Biochemist: The target is a PepSY domain-containing protein from Alphaproteobacteria: MRNVLIAAAALGLLATPTMVQAQDPVTEEQAISIAERHGMVRLKDVDREDYGWEVEGWTADGREIEVEINHDGTVREIDIDDD

The starting nanobody, numbered sequentially like the target, is: QVQLVESGGGLVQAGGSLRLSCVVSGSIFDRYSEGWYRQAPGKQRELVAAILSSGIIQYVDSVKGRFTISKDNAKKTVYLQMNSLKPEDTADYFCNLYQFGESYSEVWGQGTQVTVSS

This is the structural model for those sequences.
């Protein structure tokens, strides 16, 4: 009996989407920052896509990198050109 | 338009230190990344250190723990503190700035030579 309310309240608190789910789409600036976190050191191009953003650039060792970013900021795909 | 002027290069013995400076002049309108690259004779230009637009700092593996990049926004100056220098650090060192905004632009300085003698 003593823990039933806590379990239900914990599930409700863990599912508080209004605090975590800011509904504003990722901006171009934020997409560039996300690509930098995934190894891009120099930007080549940024394109707006239906899913979000496609960011192209180069890694520290000079390989091309492409990062596809969804509107919610999650990474859709990362492609690094292997030499 | 942006201009970069490097200084602080020279001849130093192995184990010594140098501090490179890159003074940025002109208008910076948006977010930007700044960095130092180097090119030794017969080699490709390589990244040494960068302060990315997000604030992430990156170094090439060969300089980690020896070099420190920093900037002073009030002076519009980017620094590279180079400690424990080795002969293989001998190169022409270039400051770079990449600016984001309505138009993307990249600027290079003319370079400053660093020579490390054994």
């Amino acid at each position: 009996m003593r823990n039933v309310l806590i379990a239900a309240a914990a599930l409700g608190l863990l599912a508080t989407p209004t605090m975590v789910q800011a509904q504003d789409p990722v901006t171009e600036e934020q997409a560039i920052s996300i690509a930098e976190r995934h190894g891009m050191v120099r930007l080549k191009d940024v394109d707006r896509e239906d899913y979000g953003w496609e960011v192209e650039g180069w890694t520290a060792d000079g390989r091309e990198i492409e990062v596809e970013i969804n509107h919610d900021g999650t990474v859709r795909e990362i492609d690094i050109d292997d030499d | 338009q942006v201009q970069l002027v490097e200084s602080g290069g020279g001849l130093v013995q192995a184990g010594g230190s140098l501090r490179l400076s890159c003074v940025v002049s002109g208008s910076i309108f948006d977010r930007y990344s700044e960095g130092w690259y180097r090119q030794a004779p017969g080699k490709q230009r390589e990244l040494v250190a960068a302060i990315l637009s997000s604030g992430i700092i990156q170094y090439v593996d060969s300089v980690k723990g020896r070099f420190t990049i920093s900037k002073d926004n009030a002076k519009k100056t980017v620094y590279l503190q180079m400690n424990s220098l080795k002969p293989e650090d001998t190169a022409d060192y270039f400051c770079n700035l990449y600016q984001f905004g309505e138009s993307y632009s990249e600027v290079w300085g003319q370079g400053t030579q660093v020579t490390v003698s054994s």

Structural biologist: All structures and binding changes here are computed predictions, not laboratory measurements.

Biochemist: What does I56L+Q58L+Y98H+Y104I do to the nanobody?

Structural biologist: It is predicted to be very harmful. In the starting design, I56 rests against target E36 and R37, Q58 against target V41, and both tyrosines against target L43, whose backbone also hydrogen-bonds to Y98. The variant has no reliable placement on the target, and I can't single out one change.

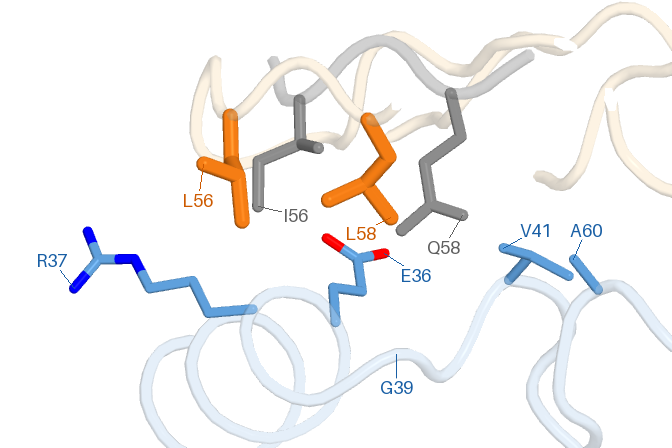
I56L and Q58L are shown near target E36, R37 and V41, with old side chains gray, new ones orange and target residues blue. Each close-up shows one of several predicted models, with close polar atoms joined by dashes; some don't hold up in repeat predictions, and the text doesn't count them.

Biochemist: How about L52I+S54T+I56L+Y98H?

Structural biologist: That underperforms badly in silico, leaving the binding geometry uncertain. In CDR2, L52 lies against target E36 and V41, while S54 hydrogen-bonds to that glutamate through both backbone and side chain. Isoleucine and threonine branch close to the backbone and might crowd this spot, though the other changes could matter too.

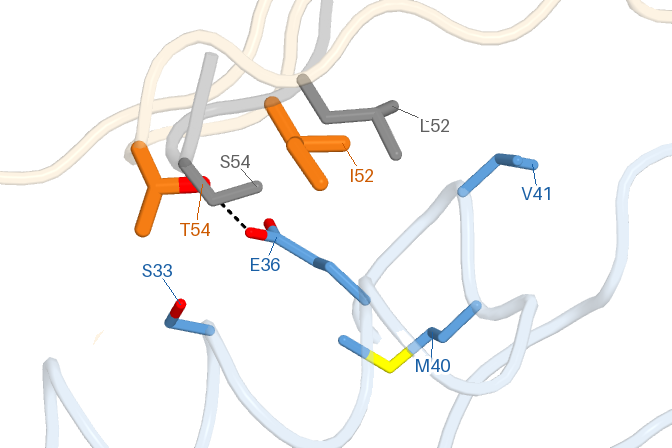
L52I and S54T appear beside target S33, E36 and V41.

Biochemist: And S33N+L52K?

Structural biologist: The pair is predicted to be strongly harmful, and no convincing complex forms. Binder S33 has no consistent contact to lose. Lysine at 52 could in principle pair with target E36, but it also brings charge beside the nonpolar target V41.

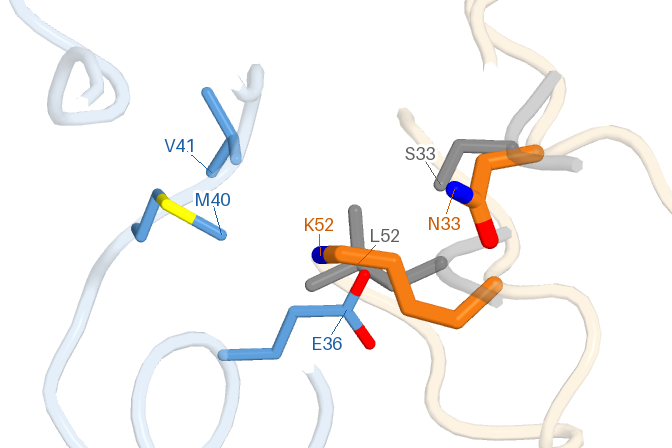
L52K and S33N are overlaid on the earlier pose near target E36, M40 and V41.

Biochemist: What happens with S53I+Y98D?

Structural biologist: It underperforms by a wide margin in silico, with no dependable pose. Isoleucine lacks the hydroxyl that S53 offers target E36. Aspartate replaces the ring lying on target L43 with a short, charged group. Either loss could be responsible.

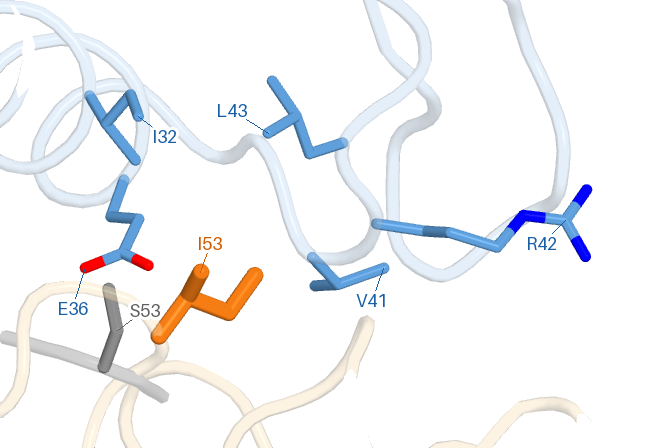
S53I is shown with target I32, E36 and L43.

Biochemist: What about L52N alone?

Structural biologist: This change is predicted to be harmful. Leucine's packing against target E36 and V41 gives way to an uncertain placement. Asparagine is of similar size but polar, so I infer that leucine's nonpolar surface matters here.

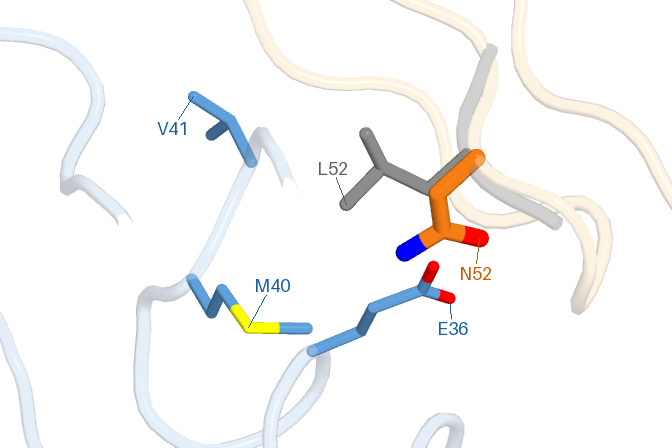
L52N is overlaid on the earlier pose beside target E36, M40 and V41.

Biochemist: How does R31K+L52D fare?

Structural biologist: In silico it underperforms severely and cannot be placed reliably. R31, in CDR1, forms a salt bridge with target E29, which lysine might preserve. Aspartate at 52 would put a negative charge beside target E36, making repulsion a plausible contributor.

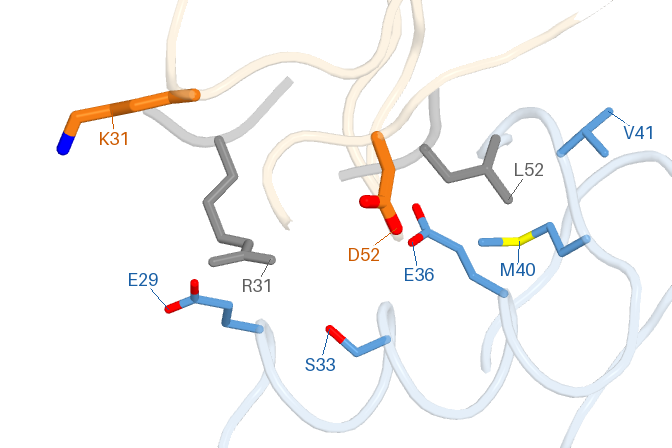
L52D and R31K are overlaid on the earlier pose near target E29, E36 and V41.

Biochemist: The next step is L52F+S53G+F100S+Y104N. What is the prediction?

Structural biologist: It is predicted to be very harmful, with no trustworthy pose. In CDR3, F100 covers target I32 and L43, and Y104 also meets that leucine. Small polar replacements would strip away this cover, while glycine removes a hydroxyl bonded to target E36 and phenylalanine adds bulk nearby.

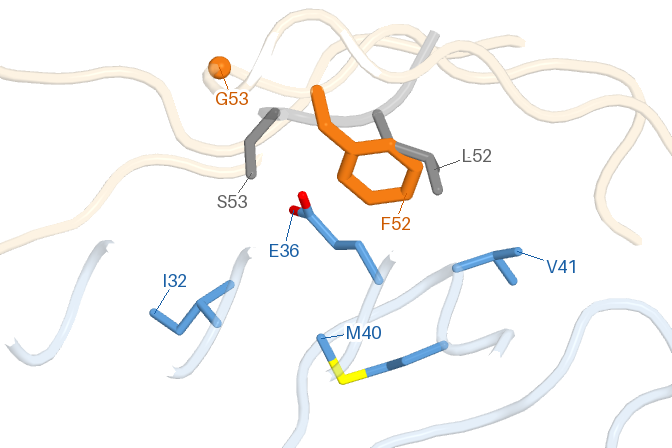
L52F and S53G appear with target I32, E36 and V41.

Biochemist: And R31G+S33R+S53T+Y98H?

Structural biologist: This set underperforms heavily in silico. It removes the charge paired with target E29, alters the hydrogen-bonding partners of target E36 and L43, and adds a long side chain at binder position 33. Without a credible complex, I can't separate those effects.

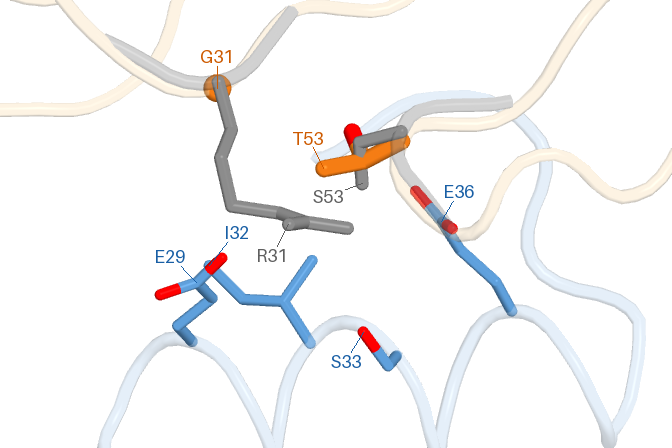
S53T and R31G are overlaid on the earlier pose near target E29, I32 and E36.

Biochemist: What does R31I do by itself?

Structural biologist: It is predicted to be harmful, and the pose becomes doubtful. Arginine both lies against target E29 and pairs with its charge. Isoleucine can offer only packing, which suggests that this acidic part of the helix favors a long, positive side chain.

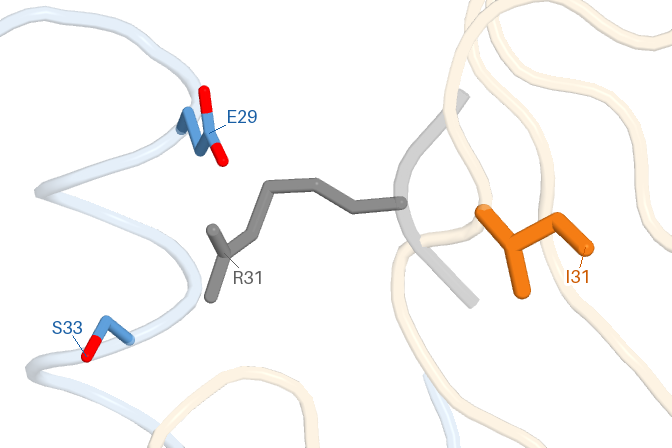
R31I is shown beside target E29 and S33.

Biochemist: How about R31K+S53P+I56T+F100Y?

Structural biologist: It greatly underperforms in silico, with no clear binding mode. Proline has neither a backbone NH nor a hydroxyl, so it cannot donate hydrogen bonds to target E36 as serine can. That is a possible cause, but the other changes also alter residues touching the helix.

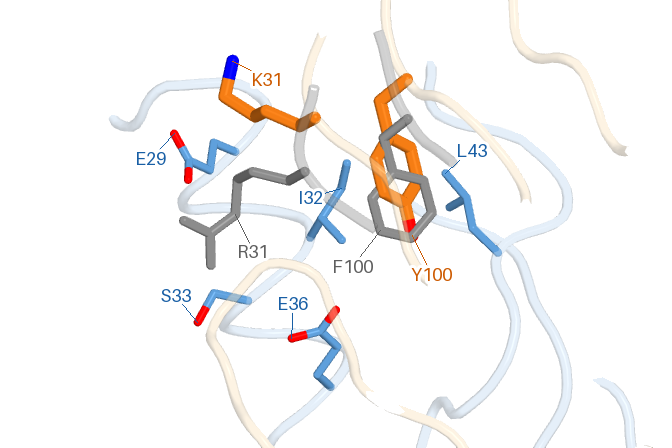
F100Y and R31K appear near target E29, I32 and L43.

Biochemist: And the single change I56R?

Structural biologist: That is predicted to be harmful, so the starting design remains the incumbent. I56 lies along target E36 and R37, whereas the variant has no reliable position. Arginine may be repelled by target R37, or simply fit less well than a compact nonpolar group.

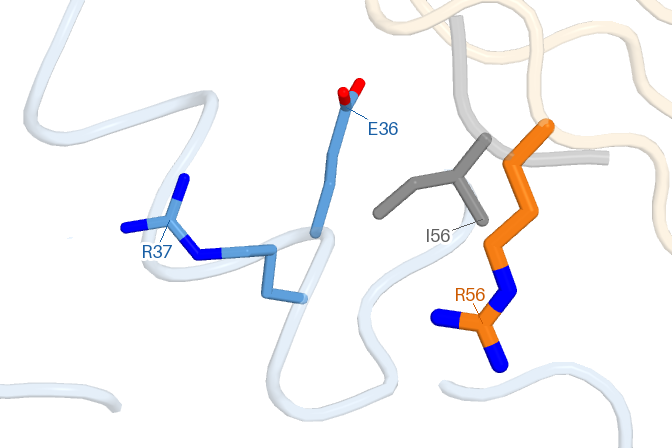
I56R is shown with target E36 and R37.

Biochemist: What comes of S103G?

Structural biologist: It outperforms the starting design in silico and becomes the incumbent. Neither serine nor glycine here touches the target consistently, but other contacts shift. N96 gains a hydrogen bond to target R42, R31 moves its packing from target E29 to I32, and F100 trades target I32 for K44. Glycine's flexibility may let CDR3 settle differently.

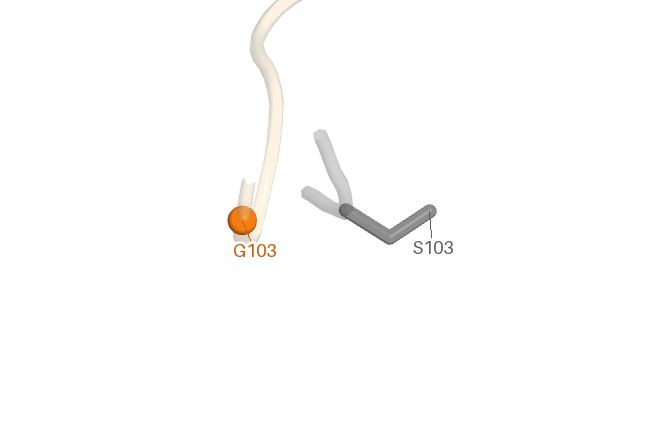
S103G is shown with the old binder overlaid on the new pose and no target residue close enough to draw.

Biochemist: On that background, what does N96E+E106W do?

Structural biologist: It is predicted to be highly harmful, leaving no convincing pose. Both original residues hold target R42, N96 by a hydrogen bond and E106 by a salt bridge. Tryptophan cannot make that bridge, and a new glutamate at 96 apparently doesn't compensate.

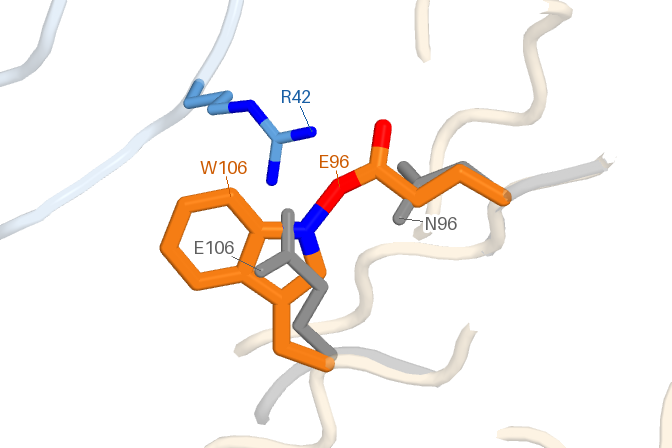
E106W and N96E are overlaid on the earlier pose beside target R42.

Biochemist: What about S53I+F100Y?

Structural biologist: This pair is predicted to be very helpful, and both changes carry forward. I53 gives up the side-chain hydrogen bond to target E36, keeps the backbone one, and gains nonpolar contact with target I32 and L43. Y100 stays against target L43 and K44 while adding packing and a hydrogen bond to target D45.

Both look useful, though neither is tested alone. Each also appears in an earlier losing set, so those losses may reflect the accompanying changes or the absence of G103.

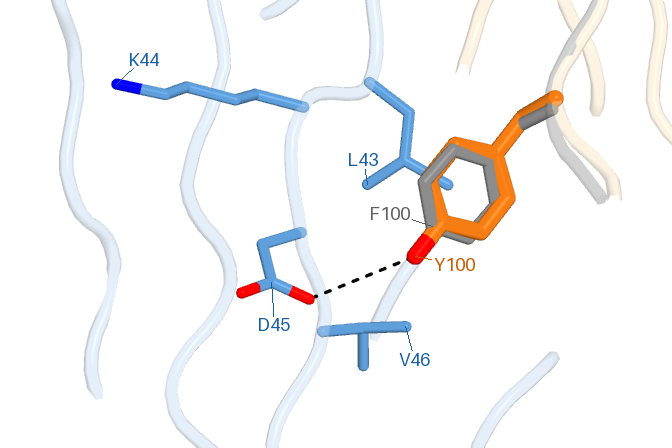
F100Y is shown with target L43, K44 and D45.

Biochemist: How does R31E+I56F compare?

Structural biologist: It underperforms the incumbent in silico. R31 by now bridges to target E28 and E29, whereas glutamate loses both salt bridges and only grazes target I32. F56 keeps isoleucine's partners, target E36 and R37. Elsewhere, Y104 gains a hydrogen bond to the backbone of target K44, and Y100 loses its packing against target D45. The charge reversal seems the likelier cause.

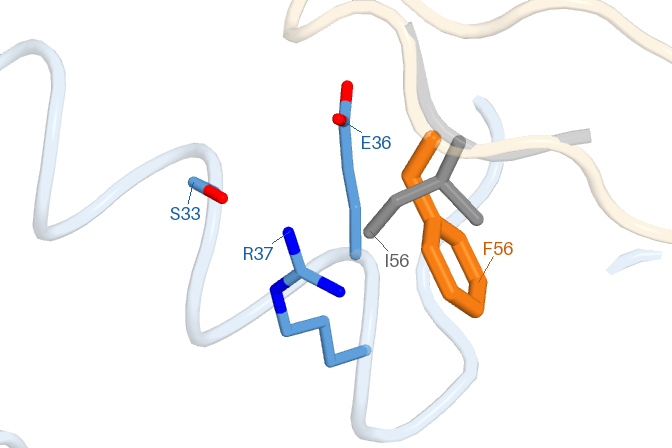
I56F appears beside target S33, E36 and R37.

Biochemist: And E102G?

Structural biologist: It is predicted to be harmless, with about the same result as the incumbent, and isn't kept. Neither residue makes a lasting contact with the target, which fits the lack of effect.

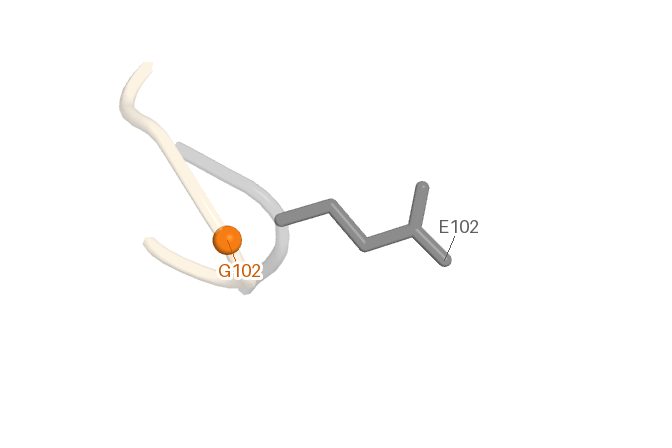
E102G is shown with no target residue near enough to draw.

Biochemist: What happens with L52Y+S54T+N96D+Y104R?

Structural biologist: The variant underperforms sharply in silico and has no dependable placement. The changes at 52 and 54 add bulk around target E36, and N96D alters a partner of target R42. Y104 now lies against target K44 and W58, where arginine would bring like charges together. Any of these could contribute.

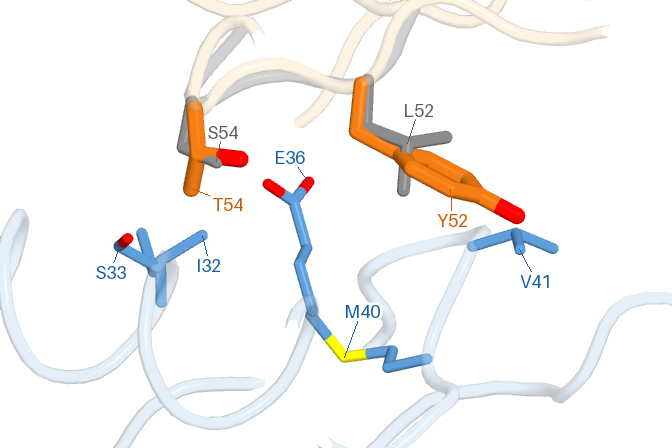
S54T and L52Y are overlaid on the earlier pose near target S33, E36 and V41.

Biochemist: What about I53K+I56T?

Structural biologist: Together they are predicted to be very harmful, and the pose is unresolved. Lysine would bring charge to the nonpolar patch of target I32 and L43, while threonine offers less surface to target E36 and R37. Poorer hydrophobic packing is a reasonable guess.

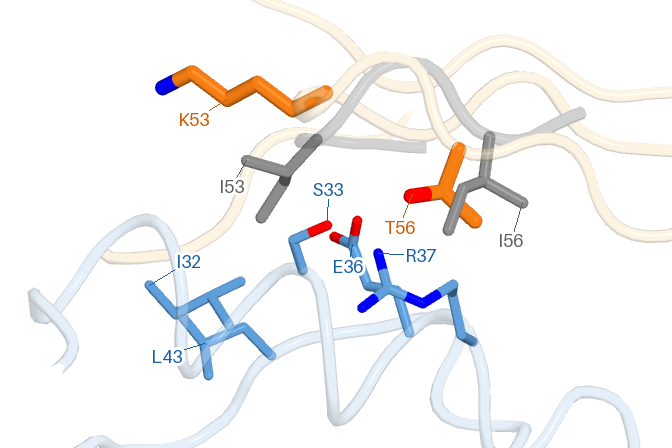
I53K and I56T appear with target I32, E36, R37 and L43.

Biochemist: How does S33T+E34L+I57L+Y98F fare?

Structural biologist: It outperforms the incumbent in silico and replaces it. Binder S33 only brushes target V41, whereas T33 hydrogen-bonds to its backbone. F98 loses tyrosine's packing and hydrogen bond with target L43, but stays against target R42 and gains target W58, a suitable neighbor for an aromatic ring. Binder positions 34 and 57 have no consistent target contact before or after. The gain can't be assigned to any one change.

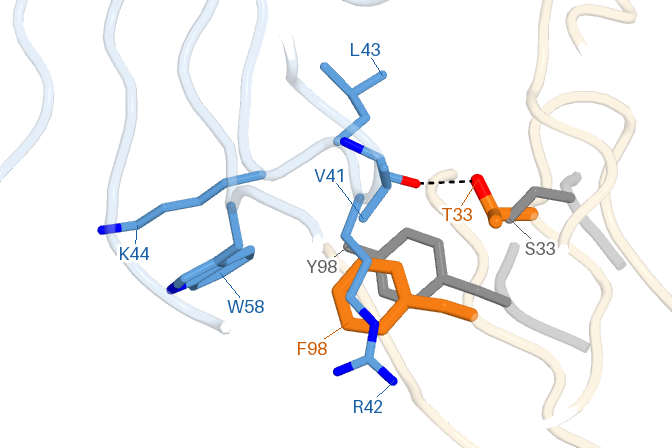
Y98F and S33T are shown with target V41, R42, L43 and W58.

Biochemist: Which design is best overall?

Structural biologist: The one carrying S33T+E34L+S53I+I57L+Y98F+F100Y+S103G. It far outperforms the starting design in silico, and its interface is predicted with confidence.

Its sequence is: QVQLVESGGGLVQAGGSLRLSCVVSGSIFDRYTLGWYRQAPGKQRELVAAILISGILQYVDSVKGRFTISKDNAKKTVYLQMNSLKPEDTADYFCNLFQYGEGYSEVWGQGTQVTVSS

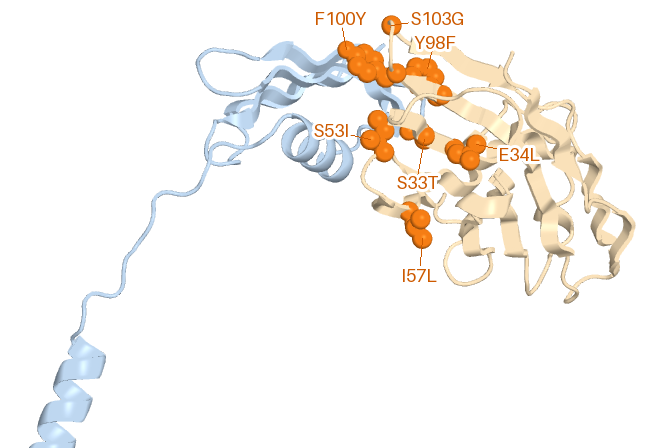
The whole final complex is shown with the target pale blue, the binder pale orange and side chains that differ from the start as orange spheres.

Biochemist: So what does this target want from a binder?

Structural biologist: Along the helix, the predictions favor a positive R31 facing target E28 and E29, and a small hydrogen-bonding S54 at target E36. Around them they favor nonpolar side chains: L52 against target V41, I53 against target I32 and L43, and I56 along target E36 and R37.

On the strands, they favor polar and acidic partners for target R42, supplied by binder Y37, N96 and E106, with T33 reaching the backbone of target V41. Aromatic rings at binder 98, 100 and 104 cover target R42 through D45 and W58, and Y100 adds a hydrogen bond. Glycine at 103 appears to help indirectly.

They argue most directly against asparagine at 52, isoleucine at 31 and arginine at 56, each tested alone. Less certainly, the combined changes suggest avoiding charge at 52 or 53, an acid at 31, and loss of the CDR3 rings or the partners of target R42.